Variants of an antibody Fv against an Erysipelotrichaceae sporulation protein

The target was a sporulation protein from Erysipelotrichaceae, or possibly one domain of it.

Target sequence: MLSIENNKIMMEHYTELVSVTSSFVSVRFKDYKLHVSGKDLKILALEATEIYMAGKLESIEFVYEK

Starting Fv, numbered sequentially along each chain: VH: QVQLVQSGAEVKKPGSSVKVSCKASGGTFRRYIISWVRQAPGQGLEWMGWILPVFDYTNYAQKFQGRVIITADESSNTAYMELNSLKSEDTAVYYCAKILTVPSWGEGFYLHYALDIWGQGTMVTVSS VL: DIVLTQTPLSLPVSLGDQASISCRSSQSLLYSGISNSLHWYLQKPGQSPKLLIYKASDRFSGVPDRFSGSGSGTDFTLKISRVEAEDLGVYFCSQNDEDYKITFGAGTKLELK

Here is the predicted structure of the unmutated complex.
Amino acid sequence: MLSIENNKIMMEHYTELVSVTSSFVSVRFKDYKLHVSGKDLKILALEATEIYMAGKLESIEFVYEK
Amino acid sequence: QVQLVQSGAEVKKPGSSVKVSCKASGGTFRRYIISWVRQAPGQGLEWMGWILPVFDYTNYAQKFQGRVIITADESSNTAYMELNSLKSEDTAVYYCAKILTVPSWGEGFYLHYALDIWGQGTMVTVSS
Amino acid sequence: DIVLTQTPLSLPVSLGDQASISCRSSQSLLYSGISNSLHWYLQKPGQSPKLLIYKASDRFSGVPDRFSGSGSGTDFTLKISRVEAEDLGVYFCSQNDEDYKITFGAGTKLELK
């Protein structure tokens, strides 16, 4: 599950946080990766089943193949 | 049950540095946000900064930017706070504390950062 | 930085009294239109602070119901309905802002008359 509002993203049911930089975040889910691109990207909370992040979001890409 | 245990008291000279450790037991250290807060004798609490260990993700109070370095070692479940160029006004008890993150939902979310678990504190005395 | 102003700085009481402690913020702490990012701690003599109230009014686990928090926006109050000896110490409010920086109030010392 993905919730996006006001330059904030909550991601639920992730399996792995693949990479985090101030401009790029990659998160693995069961069937895809989510690639978030932007500026000043920050992880605000990292829970067992949920990731909360914020920043100036520029693009979000669903990647279904490796 | 999460517990935070800090290194022992230190006596330092002006101009030197101090590095205080905060070892976590219980829970999943790489997901914790560990905050550092100091308290000068007879004074209030002063936030210094926090770290999310998973990627060395830090946030510092403006007052301490450039003098404080907060780090973490996931292999030992330990966070560190290093304060450089010590002055007598840096004499204080230094606490580490875990942030409890609490979401609120309305028009999007907002996270509340409360400090739910505190270390026992480390007295650092700076005197000539 | 957001400034938190606590009043009074010292509050003398007798056991069994009601006590009321104020925290005023230099700007609104009401985020997302629904909740306030204002938290309360008690530091007993010789101890680390302990969380009492978060989000202005939510009691932390194990905190007695004689403690209650209220307020919204810039003005917040912590009330103790019947002060007990174990309630003596210094009370701090804190906040986190939109950049997730934290500040504290100067503290209110709850002490016996």

All structures were computed models, and the binding outcomes were predicted from them rather than measured.

The first variant changed the starting design, which served as the template, by heavy-chain F55Q in CDR-H2. F55 had rested against target L17 and V20. The change was predicted to be strongly deleterious. No reliable binding geometry emerged, so the glutamine's contacts were unknown, but a polar amide may have been a poor substitute for the ring in these surroundings.

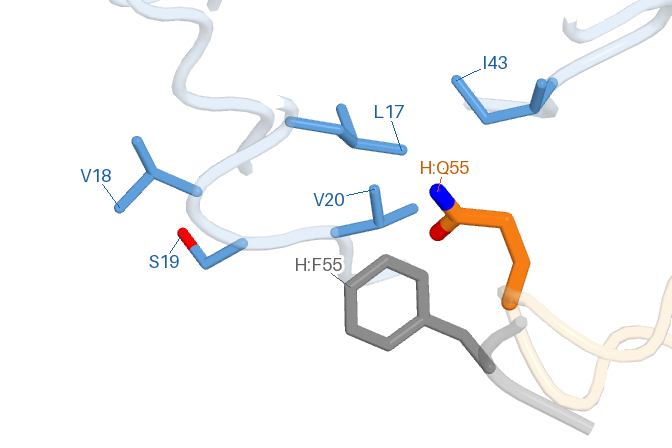
Heavy-chain F55Q overlaid on the template pose near target L17, V20 and I43, with the old side chain in gray, the new one in orange and target residues in blue. Throughout, dashed lines are the polar contacts of just the one model drawn; the text counts only contacts that most of the models share.

The next variant combined heavy-chain Y57F, F109H and Y113F. In CDR-H2, Y57 had contacted target K42. In CDR-H3, F109 had lain among target K8, I9, M10, L44 and Y52, its backbone hydrogen-bonded to K8, and Y113 had hydrogen-bonded to the target L44 backbone. Predicted affinity was much lower. The complex could not be modeled with confidence. A more polar ring at 109 and the missing hydroxyl at 113 were both plausible causes.

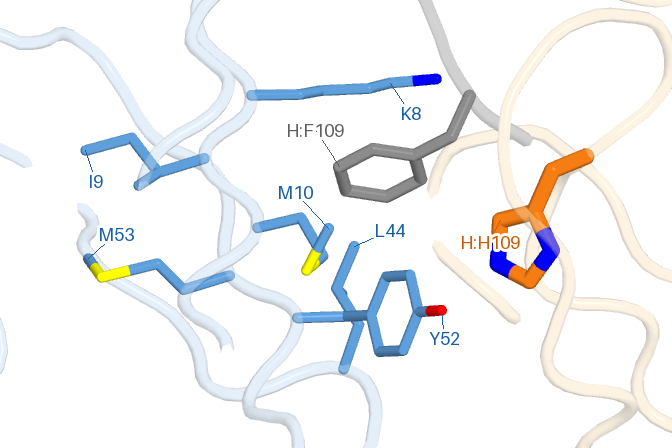
Heavy-chain F109H superposed on the template pose, with target K8, I9, M10, L44 and Y52.

Heavy-chain R31G was paired with Y113F. R31, in CDR-H1, had touched target L46, E47 and A48, while Y113 supplied the bond to the target L44 backbone. This variant ranked far lower, and its placement was uncertain. Glycine offered no side chain for packing and phenylalanine no hydroxyl for bonding, but the effects could not be separated.

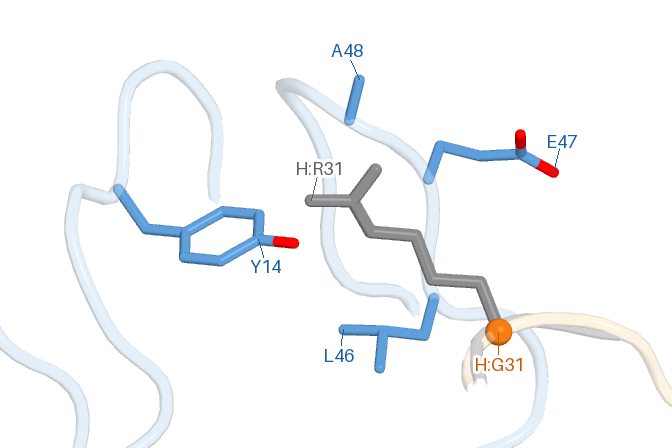
Heavy-chain R31G overlaid on the template pose beside target L46, E47 and A48.

Heavy-chain V54I, F55Q and L111I were made together. V54 had contacted target L46, F55 had covered L17 and V20, and L111 in CDR-H3 had met L44, A45 and Y52. The combination was predicted to be strongly deleterious. It yielded no dependable model, and showed only that these isoleucines together did not compensate for F55Q.

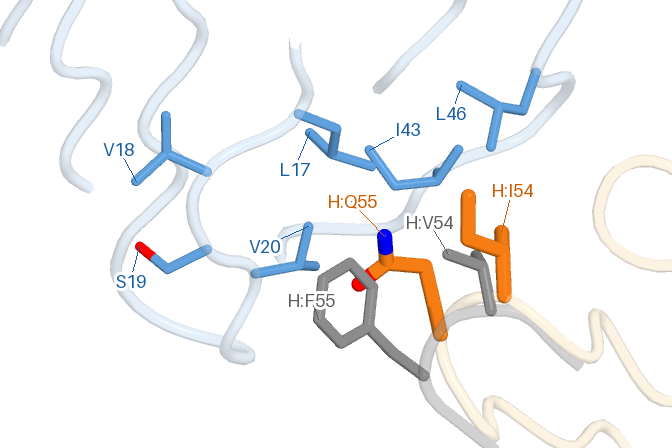
Heavy-chain F55Q and V54I superposed on the template pose near target L17, V20, I43 and L46.

Heavy-chain F55L and Y113F replaced the ring against target L17 and V20 and the residue bonded to the target L44 backbone. Predicted affinity fell sharply, with no well-defined complex. Leucine preserved hydrophobicity at 55, which cast suspicion on the recurring loss of the Y113 hydroxyl, although its different shape could also have mattered.

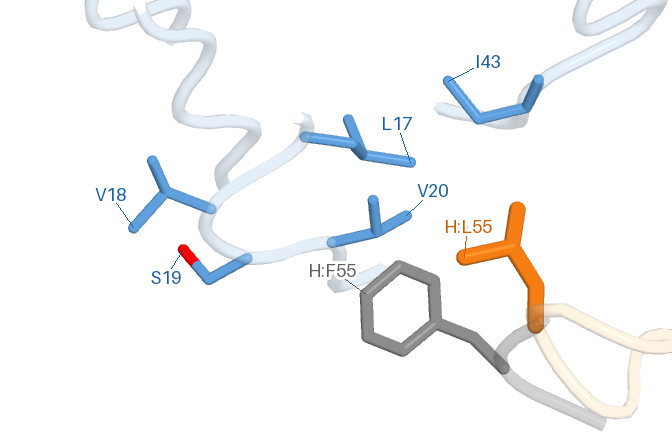
Heavy-chain F55L with target L17, V20 and I43.

Heavy-chain F109R and Y113E introduced charges where F109 had contacted the target K8–M10 strand, L44 and Y52, and where Y113 had bonded to the L44 backbone. The variant ranked far below the template. Its binding mode was unresolved. Arginine may have been costly to bury beside target K8, and glutamate could not ordinarily donate a hydrogen bond as tyrosine can.

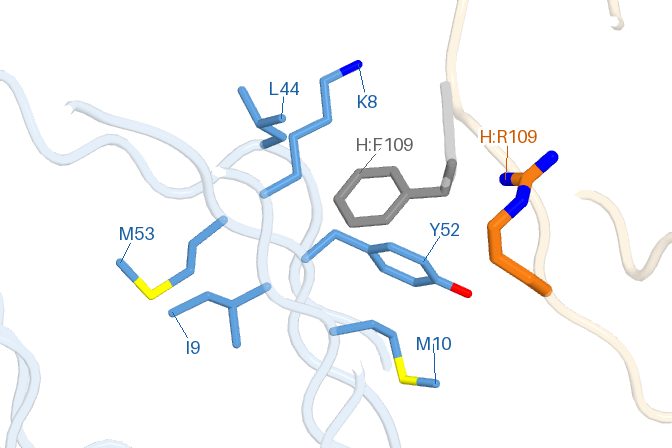
Heavy-chain F109R overlaid on the template pose among target K8, M10, L44 and Y52.

Heavy-chain Y57Q was tested alone, replacing the tyrosine that lay against target K42. It was predicted to be highly deleterious, and the model gave no trustworthy contacts. With the rest of CDR-H2 unchanged, glutamine may have gained nothing to offset the lost aromatic surface.

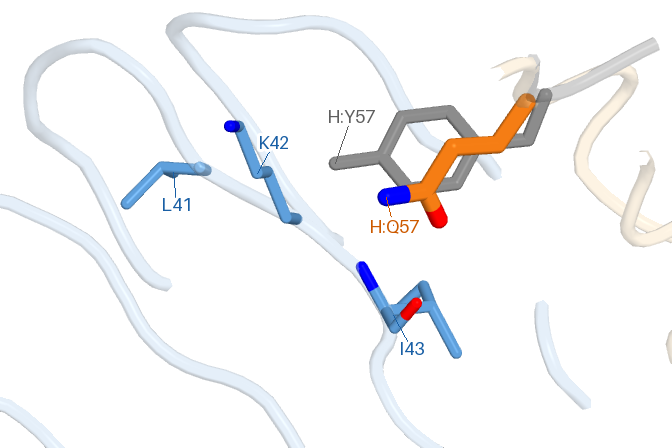
Heavy-chain Y57Q superposed on the template pose beside target L41, K42 and I43.

Another variant carried heavy-chain I33F, F109L and L115F. I33 in CDR-H1 had only grazed target L44, F109 had spanned K8, I9, M10, L44 and Y52, and L115 in CDR-H3 had made no consistent contact. Predicted affinity was lower. F33 reached target L44 and A45, while F115 still made no stable contact. L109 kept the backbone bond and its contacts with target K8 and Y52, but lost I9, M10 and L44. Leucine may have been too small for this site, although the accompanying changes prevented a firm attribution.

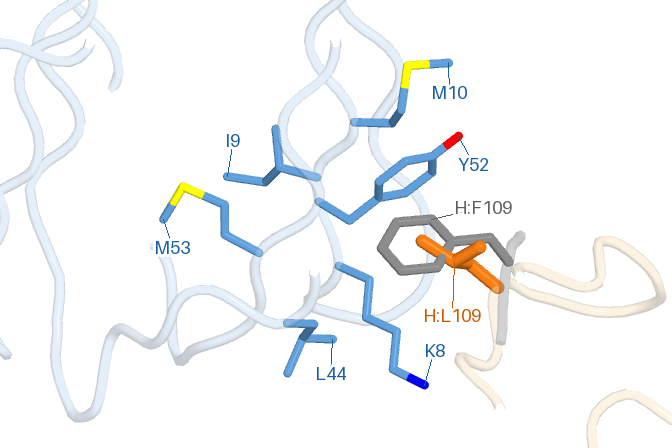
Heavy-chain F109L with target K8, I9, M10, L44 and Y52.

Heavy-chain P103H and Y110G both altered CDR-H3, where P103 had rested on target Y52 and Y110 had brushed K8. The pair ranked much lower, and the Fv could not be placed reliably. Removing a proline and adding a glycine may each have loosened the long loop.

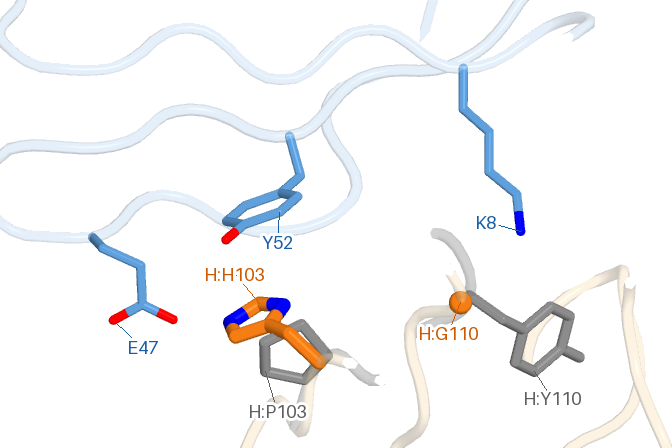
Heavy-chain P103H and Y110G with target K8, E47 and Y52.

Heavy-chain R31A and Y113L shortened the side chains that had contacted target L46–A48 and bonded to the L44 backbone, respectively. The predicted effect was strongly deleterious, with no settled binding geometry. Every variant lacking Y113 had fared similarly, consistent with a need for its hydrogen bond, but each had also carried another change.

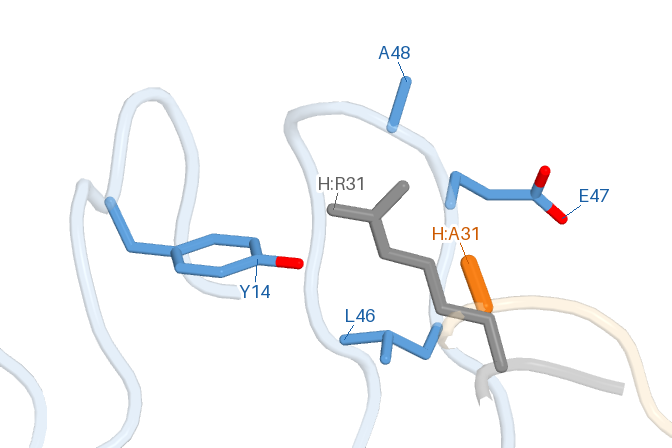
Heavy-chain R31A near target L46, E47 and A48.

Heavy-chain V54I, F55Q and Y57Q were then combined in CDR-H2, where the original residues had touched target L46, L17 and V20, and K42, respectively. Predicted affinity was higher, and this variant became the template. I54 contacted target L17 as well as L46. Q55 retained V20 and hydrogen-bonded to the target backbone at L41 and I43, while Q57 retained K42 and also bonded to the I43 backbone. Each glutamine had been predicted to be deleterious alone, so the changes appeared to cooperate. The amides may have been able to engage the exposed strand backbone only with both rings gone, while I54 took over the contact with L17. Whether I54 was required was not tested.

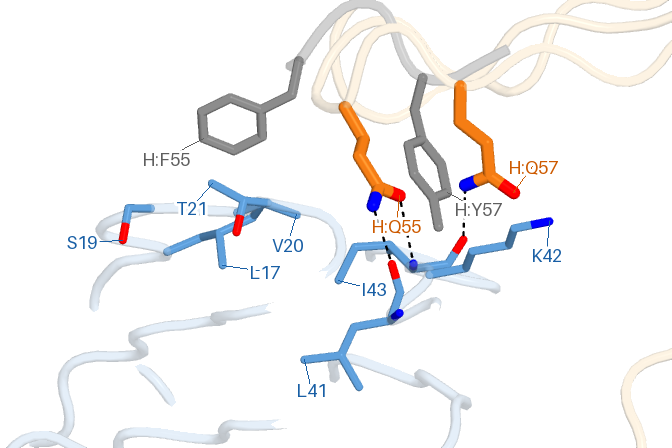
Heavy-chain F55Q and Y57Q with target L17, V20, L41, K42 and I43.

Heavy-chain E107T and G108F were made on the new template. In CDR-H3, E107 had sat near the like charge of target E5, and the G108 backbone had hydrogen-bonded to E5. The variant ranked far lower and gave no credible complex. Any relief of repulsion may have been outweighed by placing a bulky ring where the loop relied on glycine's small size or flexibility.

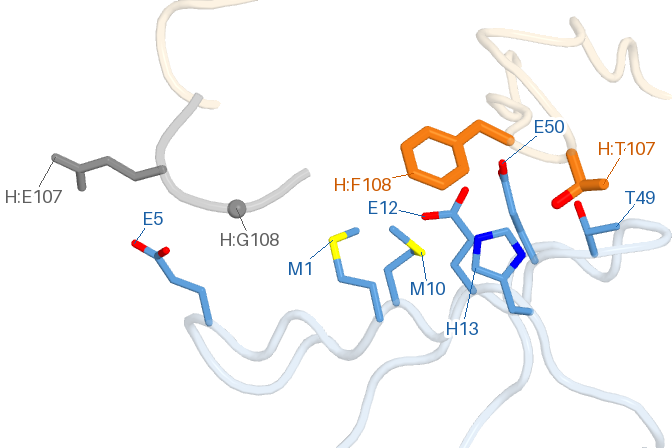
Heavy-chain G108F and E107T overlaid on the template pose near target E5, M10 and E12.

Heavy-chain L111I was examined by itself, at a leucine that contacted target L44 and Y52 in this template. Predicted affinity was much lower. No reliable contacts were available to explain so large an effect, although branching closer to the backbone may have fitted poorly with the existing neighbors.

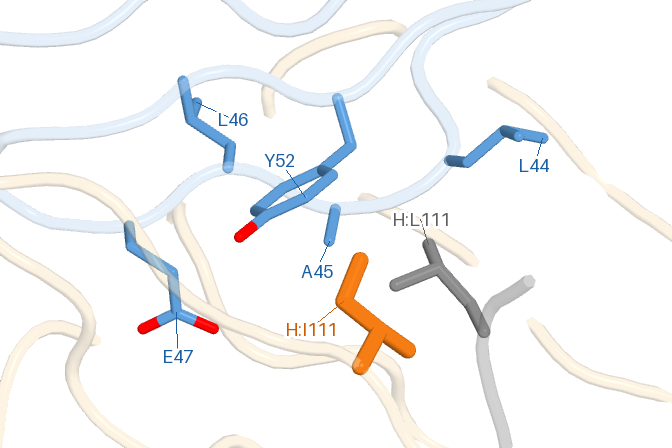
Heavy-chain L111I superposed on the template pose near target L44, A45 and Y52.

Heavy-chain R31Y, Q57K and F109P were introduced together. R31 had touched target L46–A48, Q57 had contacted K42 and bonded to the I43 backbone, and F109 had bonded to K8 while lying against K8–M10, L44 and Y52. The set was predicted to be strongly deleterious, and its pose remained undetermined. Proline lacked both the aromatic ring and a backbone NH, and lysine at 57 may have been repelled by target K42, but no change was isolated.

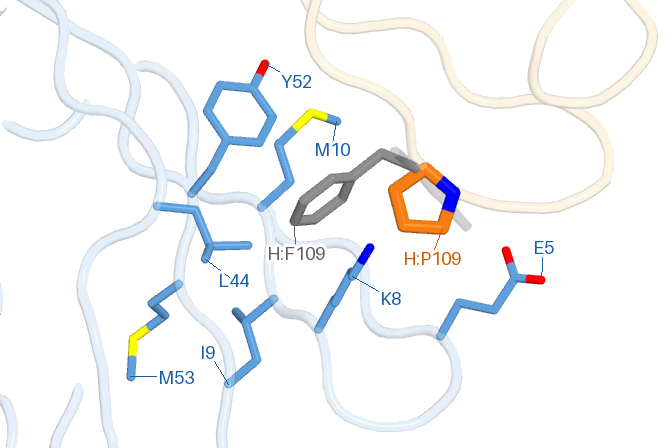
Heavy-chain F109P with target K8, I9, M10, L44 and Y52.

Heavy-chain R31H alone replaced the arginine lying along target L46, E47 and A48. It was predicted to be beneficial and was adopted into the template. H31 kept only the L46 contact, so the contacts did not explain the gain. A compact ring may have suited that leucine better than a long, charged chain, and the E47 and A48 contacts appeared dispensable.

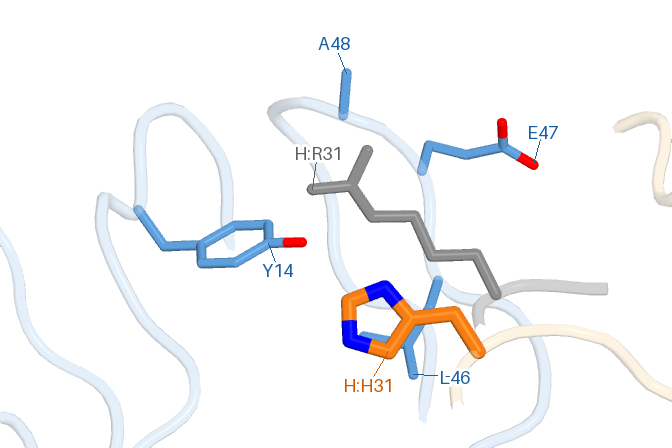
Heavy-chain R31H beside target L46, E47 and A48.

Heavy-chain F109W was paired with L111I. F109 had contacted target K8, I9, M10, L44 and Y52, and L111 now touched L44, A45 and Y52. The variant ranked higher and became the template. W109 kept the backbone bond and its contacts with target K8, L44 and Y52, giving up I9 and M10 but reaching M53. I111 retained target A45 and Y52. Elsewhere in the heavy chain, W105 gained a hydrogen bond to target Y52, P103 reached E47, and I54 exchanged L46 for V20. Because L111I alone had ranked far lower on the preceding template, the larger indole may have complemented the isoleucine's shape, although F109W was never tested separately.

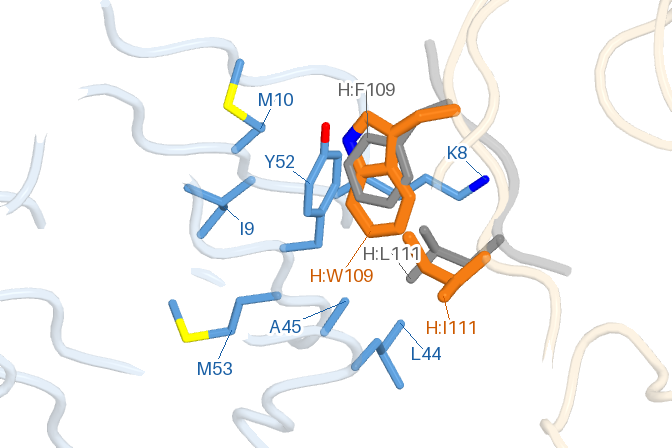
Heavy-chain F109W and L111I with target K8, L44, A45, Y52 and M53.

The best design overall carried heavy-chain R31H, V54I, F55Q, Y57Q, F109W and L111I. It ranked far higher than the starting Fv in predicted affinity, and its interface was modeled with confidence.

Best design: VH: QVQLVQSGAEVKKPGSSVKVSCKASGGTFRHYIISWVRQAPGQGLEWMGWILPIQDQTNYAQKFQGRVIITADESSNTAYMELNSLKSEDTAVYYCAKILTVPSWGEGWYIHYALDIWGQGTMVTVSS VL: DIVLTQTPLSLPVSLGDQASISCRSSQSLLYSGISNSLHWYLQKPGQSPKLLIYKASDRFSGVPDRFSGSGSGTDFTLKISRVEAEDLGVYFCSQNDEDYKITFGAGTKLELK

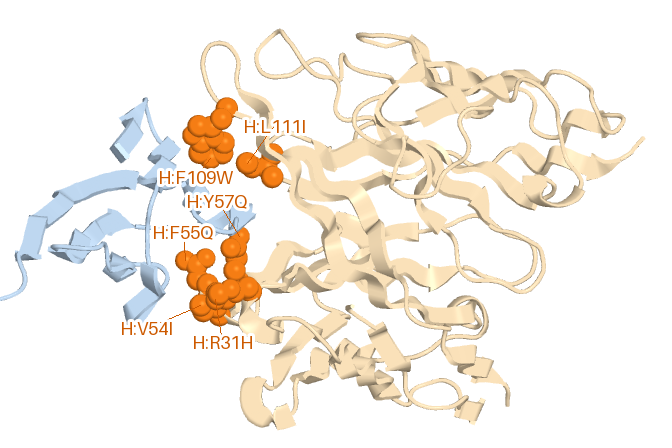
The whole final complex, with the target in pale blue, the Fv in pale orange and side chains differing from the start as orange spheres.

Overall, the predictions favored hydrophobic packing around target L44, A45 and Y52 combined with hydrogen bonds to the target backbone. In CDR-H3, this meant a large aromatic at heavy-chain 109, its backbone bonded to target K8, and an aliphatic neighbor at 111, with isoleucine favored only alongside W109. Heavy-chain Y113 bonded to the target L44 backbone. Heavy-chain T101, which bonded to target E47, and W105 against M10 and Y52 also contributed but were never varied, as was true of heavy-chain L52 against I43 and light-chain Y100 against L44.

In CDR-H2, the predictions favored glutamines at both heavy-chain 55 and 57, bonding to the target backbone at T21, L41 and I43, with I54 covering L17 and V20. At heavy-chain 31, histidine against target L46 was preferred to arginine. They argued against introducing either glutamine or I111 alone. Less certainly, since these changes came only in combinations, they disfavored smaller or polar residues at heavy-chain 109, lysine at 57, bulk at 108, and replacement of P103, Y110 or Y113.